Reshaping a minibinder for a Streptococcus suis sensory transduction regulator

A serine sits on a strand of the sensory transduction regulator from Streptococcus suis, between a hydrophobic patch and a loop. A 66-residue minibinder is modelled against this site. The structures and all effects on binding come from prediction, so read them as plausible estimates and not as measurements.

Target sequence: MDRLNECFQTFMREDGFLMKIIEEEEAYKYLGRLSIAPDRLIDFSLLIPKSPDTEVVQIVFDKLGIQDQNHSREEWLEFINQMNLEHGIHYYFCLKEDGSIFARYVLPIRPSNVSLIYDLIRVGSGVIRRFIDEMEERFLVNQE

Starting binder: SEELQEALRELLEEVRRDGSIDKDTAMLKLSRILWAHGINRPFELIRFDVIDDPVEIVERVLERFQ

Here is the predicted structure of the unmutated complex.
């Protein structure tokens, strides 16, 4: 039985929120969705390891955007680097080979500090909103 | 508030009436309603994301704010 996962589930029950859980061989993967603006929902995943000796947690905000064909990959990488320098609070942004963009944070969490996961997801929602606003301004991905 | 409850009831009737409204659409409509009434915390809808039925989601949100 994974002590970190048990503590996090207890925390969720006491705080009154639930997430879908997918059990994997080495970890529990939690799936959730946040409202970051009136018209914007964003998916995230949380990976809690099963091993009691490995208390490193991973939080991922995926599908933040996709590289368009009107700008070079170099322009997008420069933007990603700028976002990491100026707005990467806890989370770092990555442009994948397929052009999709995600943000990730990996950190150690003790069972006594599981509430930090909740705080980091909340911080992430603000970071992601800022990223999307900057991306749209820079690349005009919602041009009419 | 009474305005929030009315807006949620109207959405519930819409989702009951229009079977083409899927979960993603219902969640987005809920997000707009909550934000319009000052409920703009990112975690307000997370507790309902385990529910797949859009009608049930709206019912549970309405229950929360009654």
């Amino acid at each position: 039985m994974d002590r970190l996962n048990e503590c996090f589930q207890t925390f969720m029950r006491e705080d009154g929120f639930l997430m879908k859980i997918i059990e994997e061989e080495e970890a529990y993967k939690y799936l959730g969705r946040l409202s970051i603006a009136p018209d914007r929902l964003i998916d995230f995943s949380l990976l809690i390891p099963k091993s009691p000796d490995t208390e490193v947690v991973q939080i991922v905000f995926d599908k933040l955007g996709i590289q368009d064909q009107n700008h070079s990959r170099e322009e997008w990488l420069e933007f990603i680097n700028q976002m990491n320098l100026e707005h990467g609070i806890h989370y770092y942004f990555c442009l994948k080979e397929d052009g999709s963009i995600f943000a990730r944070y990996v950190l150690p969490i003790r069972p006594s500090n599981v509430s930090l996961i909740y705080d980091l997801i909340r911080v992430g929602s603000g970071v992601i909103r800022r990223f999307i606003d900057e991306m749209e301004e820079r690349f005009l991905v919602n041009q009419e | 508030s009474e305005e929030l409850q009315e807006a949620l009831r109207e959405l519930l009737e819409e989702v009951r009436r229009d079977g083409s409204i899927d979960k993603d659409t219902a969640m987005l409509k809920l997000s707009r309603i909550l934000w319009a009434h000052g409920i703009n915390r990112p975690f307000e809808l997370i507790r309902f994301d385990v529910i797949d039925d859009p009608v049930e989601i709206v019912e549970r949100v309405l229950e929360r704010f009654q």

Each step makes replacements in the best binder so far, called the parent sequence, and is compared with it.

Step 1. Ala36, in the binder's second helix, has no lasting contact with the target. What does A36S do?

Result: Predicted affinity is about the same, and the parent stays. The serine also finds no partner, which probably explains the indifference.

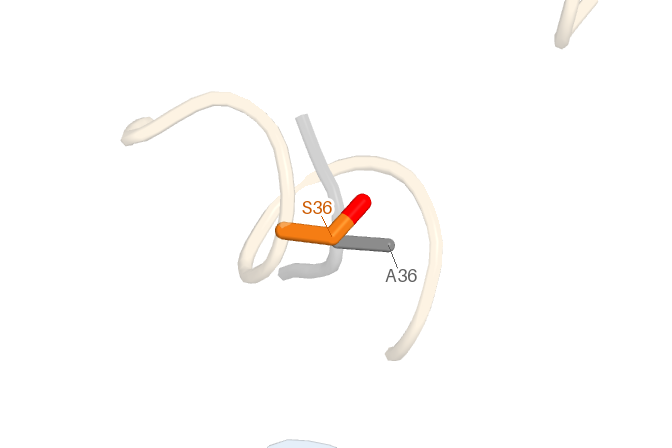
A36S, with no target residue near enough to draw; close-ups show the old side chain in gray, the new in orange and target residues in blue. Only one of the repeated predictions is pictured each time, with dashes for its possible hydrogen bonds; a bond that most other predictions lack is treated as absent in the text.

Step 2. Binder Trp35 hydrogen-bonds to target Ser35 and lies against Ile36, Ala37 and Pro38. Binder Pro42, in a loop, touches target Leu34 and Ser125 and shares a backbone hydrogen bond with Ser35. What happens with W35R and P42F together?

Result: The variant is far inferior by the score and is dropped. It cannot be placed reliably on the target, and neither replacement can be singled out.

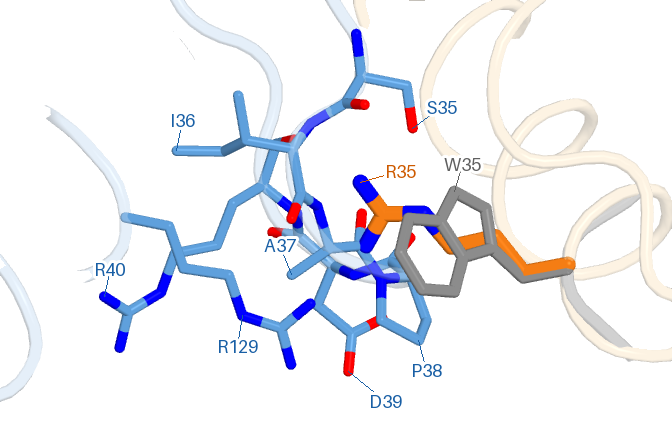
W35R, overlaid on the parent's pose, near target Ser35, Ile36, Ala37 and Pro38.

Step 3. Asp52, in a later binder loop, forms a salt bridge with target Lys20. How does D52N fare?

Result: Predicted binding hardly changes, so Asp52 remains. The bridge disappears, as does the backbone bond of binder Pro42, while binder Arg47 pairs with target Asp15. The Lys20 bridge seems dispensable.

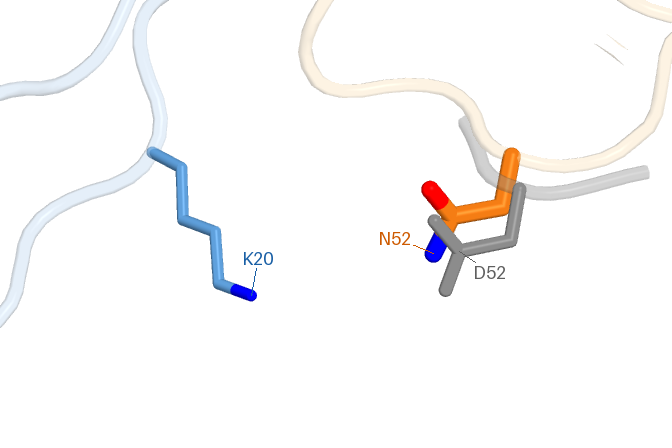
D52N beside target Lys20.

Step 4. Ile46, in the binder's third helix, rests on target Phe17, Met19 and Phe44. What follows from I46E?

Result: The score is about level, and the parent stands. Glutamate lies along target Arg33 and Leu34 and hydrogen-bonds to the Ser35 backbone, while binder Pro42 loses its own bond there. Gains and losses may cancel.

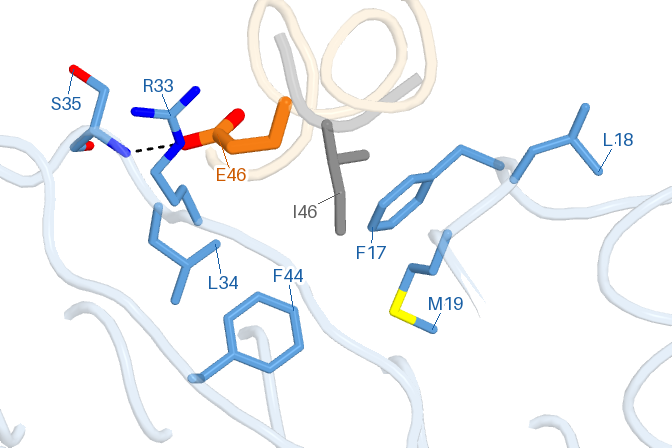
I46E among target Phe17, Met19, Arg33, Leu34, Ser35 and Phe44.

Step 5. Binder Trp35 covers target Ser35 through Pro38, and binder Asp52 pairs with Lys20. What about W35I with D52Q?

Result: The pair is predicted to weaken binding greatly and is discarded. No dependable pose emerges. Since D52N is tolerated, losing the broad tryptophan ring is the likelier cause, though it is not tested alone.

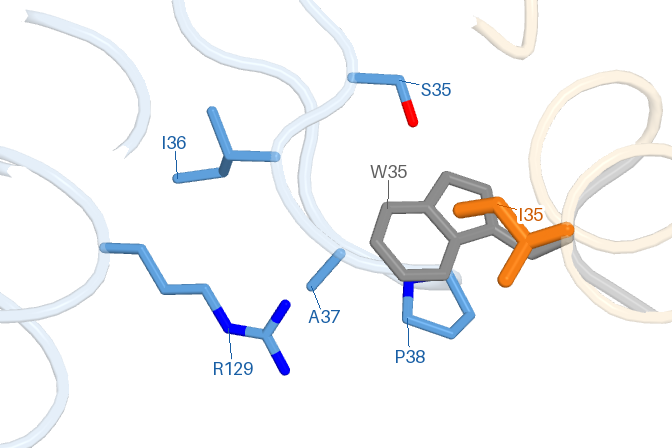
W35I, overlaid on the parent's pose, near target Ser35, Ile36, Ala37 and Pro38.

Step 6. Binder Ile46 still sits on target Phe17, Met19 and Phe44. What does I46Q bring?

Result: Predicted affinity is higher, and this becomes the parent. Glutamine touches target Phe17 and Leu34 and hydrogen-bonds to the Leu18 backbone. A neutral amide may suit this partly hydrophobic spot by making a bond that isoleucine cannot, without burying a charge as glutamate might.

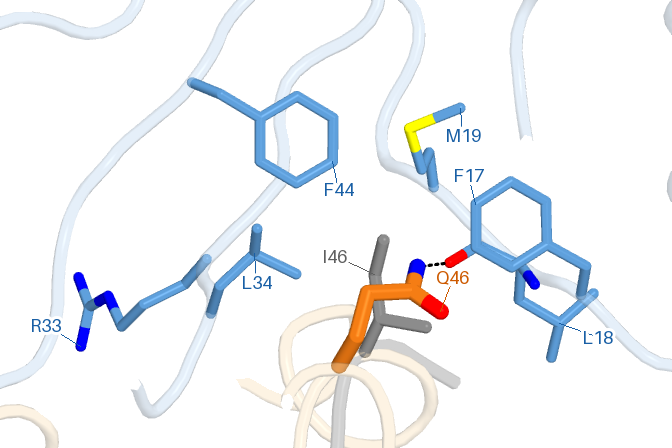
I46Q near target Phe17, Leu18, Met19, Leu34 and Phe44.

Step 7. Thr25, in the binder's second helix, has no stable target contact. Binder Phe43, in the loop after it, meets target Phe17, Leu34, Tyr118, Ile121 and Arg122. How do T25E and F43L perform together?

Result: The variant is superior by the score, and both replacements carry forward. Leucine keeps those partners and adds target Phe44, while Glu25 stays unengaged. A better fit in the hydrophobic pocket is plausible, but the credit cannot be divided.

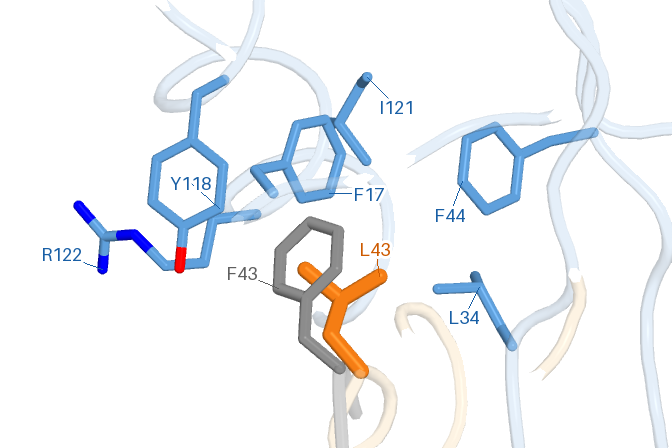
F43L among target Phe17, Leu34, Phe44, Tyr118, Ile121 and Arg122.

Step 8. Leu28, in the binder's second helix, leans on target Asp39 and Leu41. What is the effect of L28R?

Result: It is predicted to weaken binding, so leucine stays. Arginine keeps the Leu41 contact but loses Asp39, forming no salt bridge despite their opposite charges. Compact nonpolar packing seems more useful here.

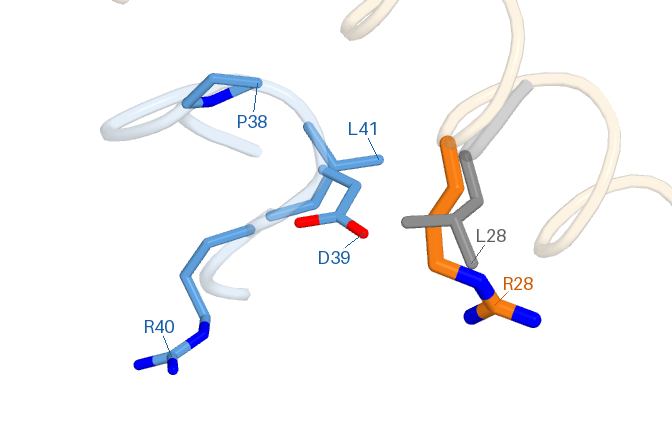
L28R beside target Asp39 and Leu41.

Step 9. In the binder's loop, Asn40 grazes target Arg129, while Pro42 touches Ser125 and bonds to the Ser35 backbone. What do N40D and P42F do?

Result: Predicted affinity is much lower, and neither is kept. Aspartate finds no partner. Phenylalanine meets target Arg122 and Ser125 without the backbone bond, and binder Leu43 loses target Phe44 and Ile121, suggesting a displaced loop.

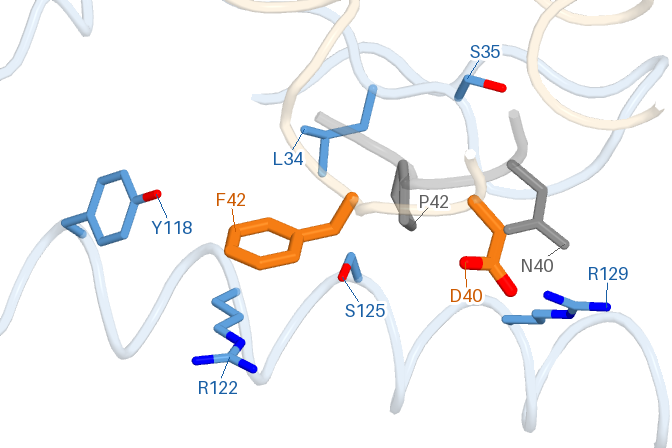
P42F and N40D near target Ser35, Arg122, Ser125 and Arg129.

Step 10. Binder Pro42 lies between target Ser35 and Ser125. How does P42L compare?

Result: It is far inferior by the score, and proline remains. Leucine only brushes target Leu34, Ser35 and Arg122. The backbone bond goes, along with the contact between binder Leu43 and target Phe44. Proline's rigid ring may set the loop's shape.

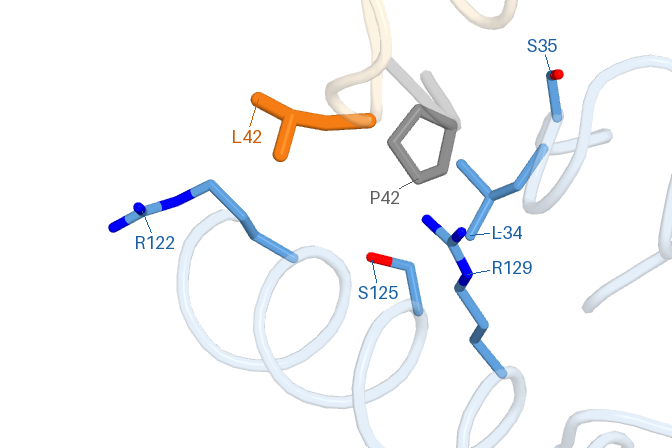
P42L near target Leu34, Ser35, Arg122 and Ser125.

Step 11. Lys23, in the binder's second helix, sits close to the like charge of target Arg33. What happens with K23D?

Result: Predicted affinity falls sharply, so the parent is retained. Aspartate removes the apparent repulsion but makes no lasting contact. The contacts do not explain the loss.

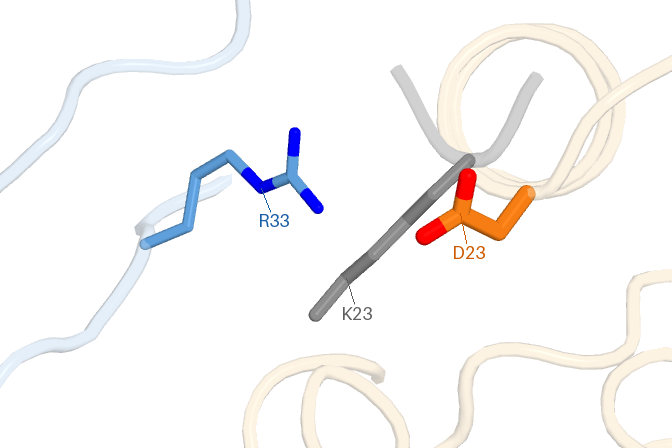
K23D near target Arg33.

Step 12. Arg32, in the same binder helix, touches target Pro38 and shares a backbone hydrogen bond with it. How does R32Y do?

Result: This replacement is predicted to weaken binding greatly and is set aside. Tyrosine still touches Pro38, but the bond is gone. It also cannot form the salt bridge to target Asp39 that arginine makes in the starting model, which may contribute.

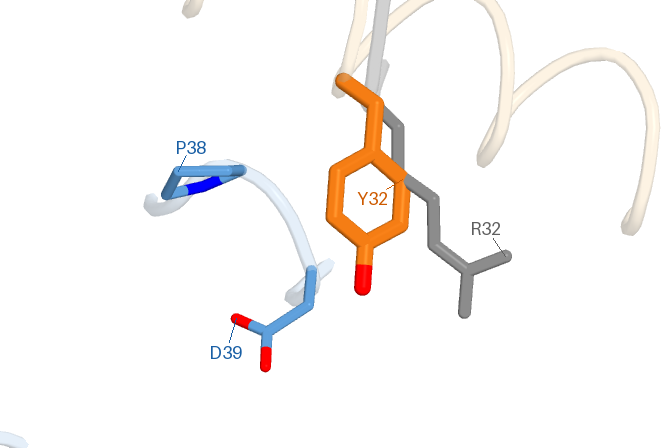
R32Y beside target Pro38 and Asp39.

Step 13. Back at binder Pro42, with its contacts to target Ser35 and Ser125, what does P42I give?

Result: By the score it is far inferior, and the parent holds. Isoleucine reaches target Arg122 and Ser125, but the backbone bond is lost and binder Leu43 leaves target Phe44 and Ile121. Again the loop appears to shift.

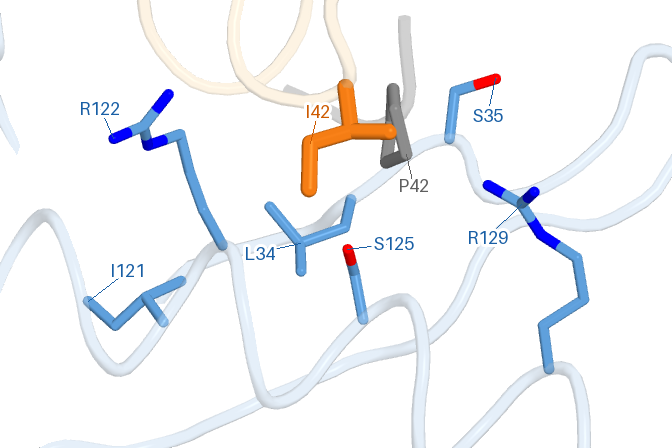
P42I near target Ser35, Ile121, Arg122 and Ser125.

Step 14. Binder Leu43 fills the hydrophobic pocket. Binder Gln46 touches target Phe17, Gly32 and Phe44 and bonds to the backbones of Leu18 and Arg33. What comes of L43Q with Q46Y?

Result: Predicted affinity is far lower, and both are dropped. Gln43 merely skims target Leu34 and Arg122. Tyr46 rests on target Phe17, Leu34 and Phe44 but makes no backbone bonds. Either the vacated pocket or the missing bonds could be responsible.

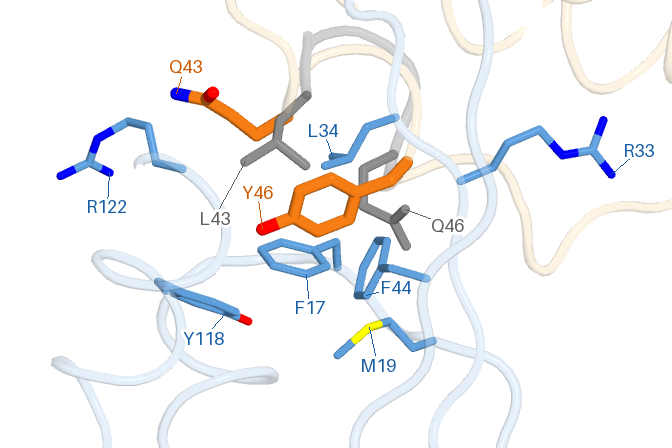
Q46Y and L43Q near target Phe17, Leu34, Phe44, Tyr118 and Arg122.

Step 15. Ser31, in the binder's second helix, hydrogen-bonds to target Ser35 and the backbones of Ala37 and Pro38. What does S31V change?

Result: Binding is predicted to weaken greatly, so serine stays. Valine touches target Ser35 and Pro38, but its side chain cannot hydrogen-bond, and binder Trp35 also loses its bond to Ser35. This spot apparently needs a polar group.

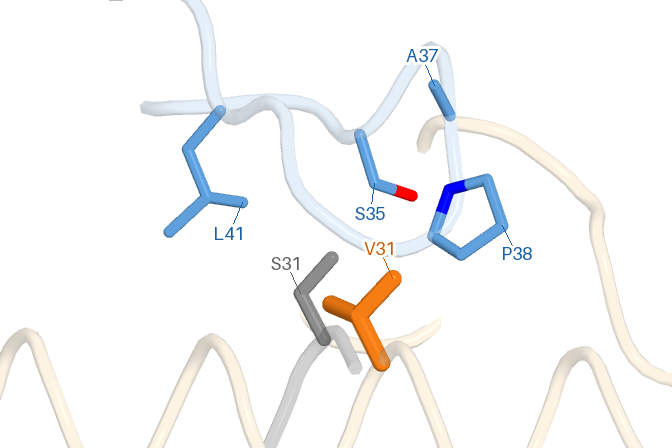
S31V near target Ser35, Ala37, Pro38 and Leu41.

Step 16. Binder Pro42 still contacts target Ser35 and Ser125. How does P42F fare alone?

Result: It is inferior by the score and is not kept. The ring spreads over target Tyr118, Ile121, Arg122 and Ser125, perhaps partly offsetting the lost backbone bond and the loss of target Phe44 and Arg122 by binder Leu43. The drop is milder than in step 9, suggesting that N40D adds a cost there.

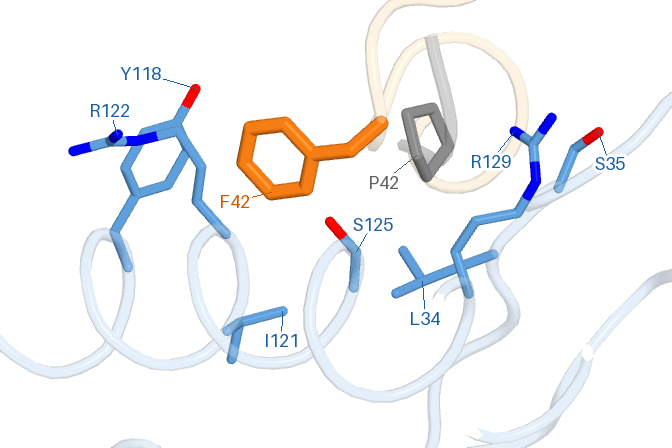
P42F near target Tyr118, Ile121, Arg122 and Ser125.

Step 17. Binder Ser31 bonds to target Ser35, Ala37 and Pro38. What does S31N do?

Result: It is predicted to strengthen binding and becomes the parent. Asparagine keeps those hydrogen bonds and also reaches target Leu41. It probably supplies the polarity that valine lacks while filling more space than serine.

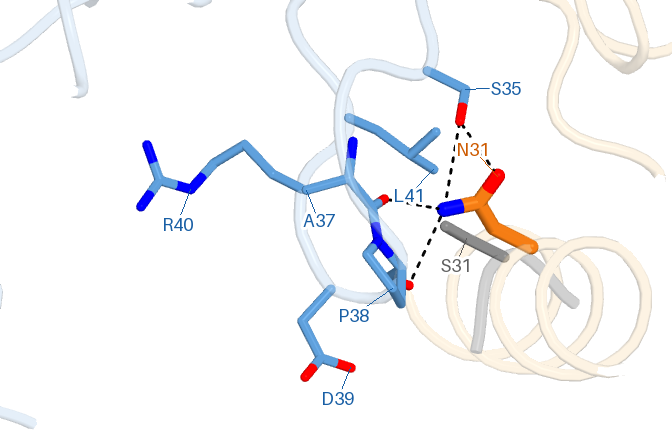
S31N near target Ser35, Ala37, Pro38 and Leu41.

The best design overall carries T25E, S31N, F43L and I46Q. It is far superior to the start by the score, and its interface is predicted with confidence.

Final binder: SEELQEALRELLEEVRRDGSIDKDEAMLKLNRILWAHGINRPLELQRFDVIDDPVEIVERVLERFQ

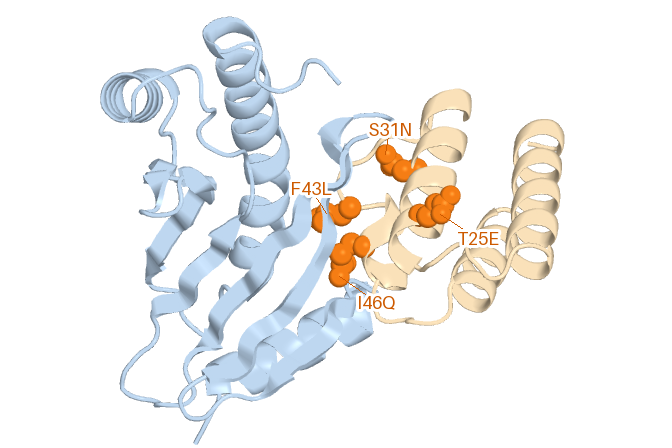
The final complex, with the target pale blue, the binder pale orange and the side chains that differ from the start as orange spheres.

What does this target want? Around its Ser35 and the following loop, the predictions favor a compact hydrogen-bonding side chain at binder position 31, best asparagine, supported by Leu28, Arg32 and probably Trp35. In the pocket lined by target Phe17, Leu34, Phe44, Tyr118 and Ile121, they favor a hydrophobic residue such as leucine at binder position 43. Proline should precede it, since every substitute tried loosens Leu43 from target Phe44, and glutamine at position 46 can bond to the neighboring strand's backbone.

The predictions argue against valine at binder position 31, tyrosine at 32, bulky hydrophobic residues at 42, and charges added simply because an opposite charge lies nearby, as with L28R and K23D. Binder positions 36 and 52 appear to tolerate conservative replacements.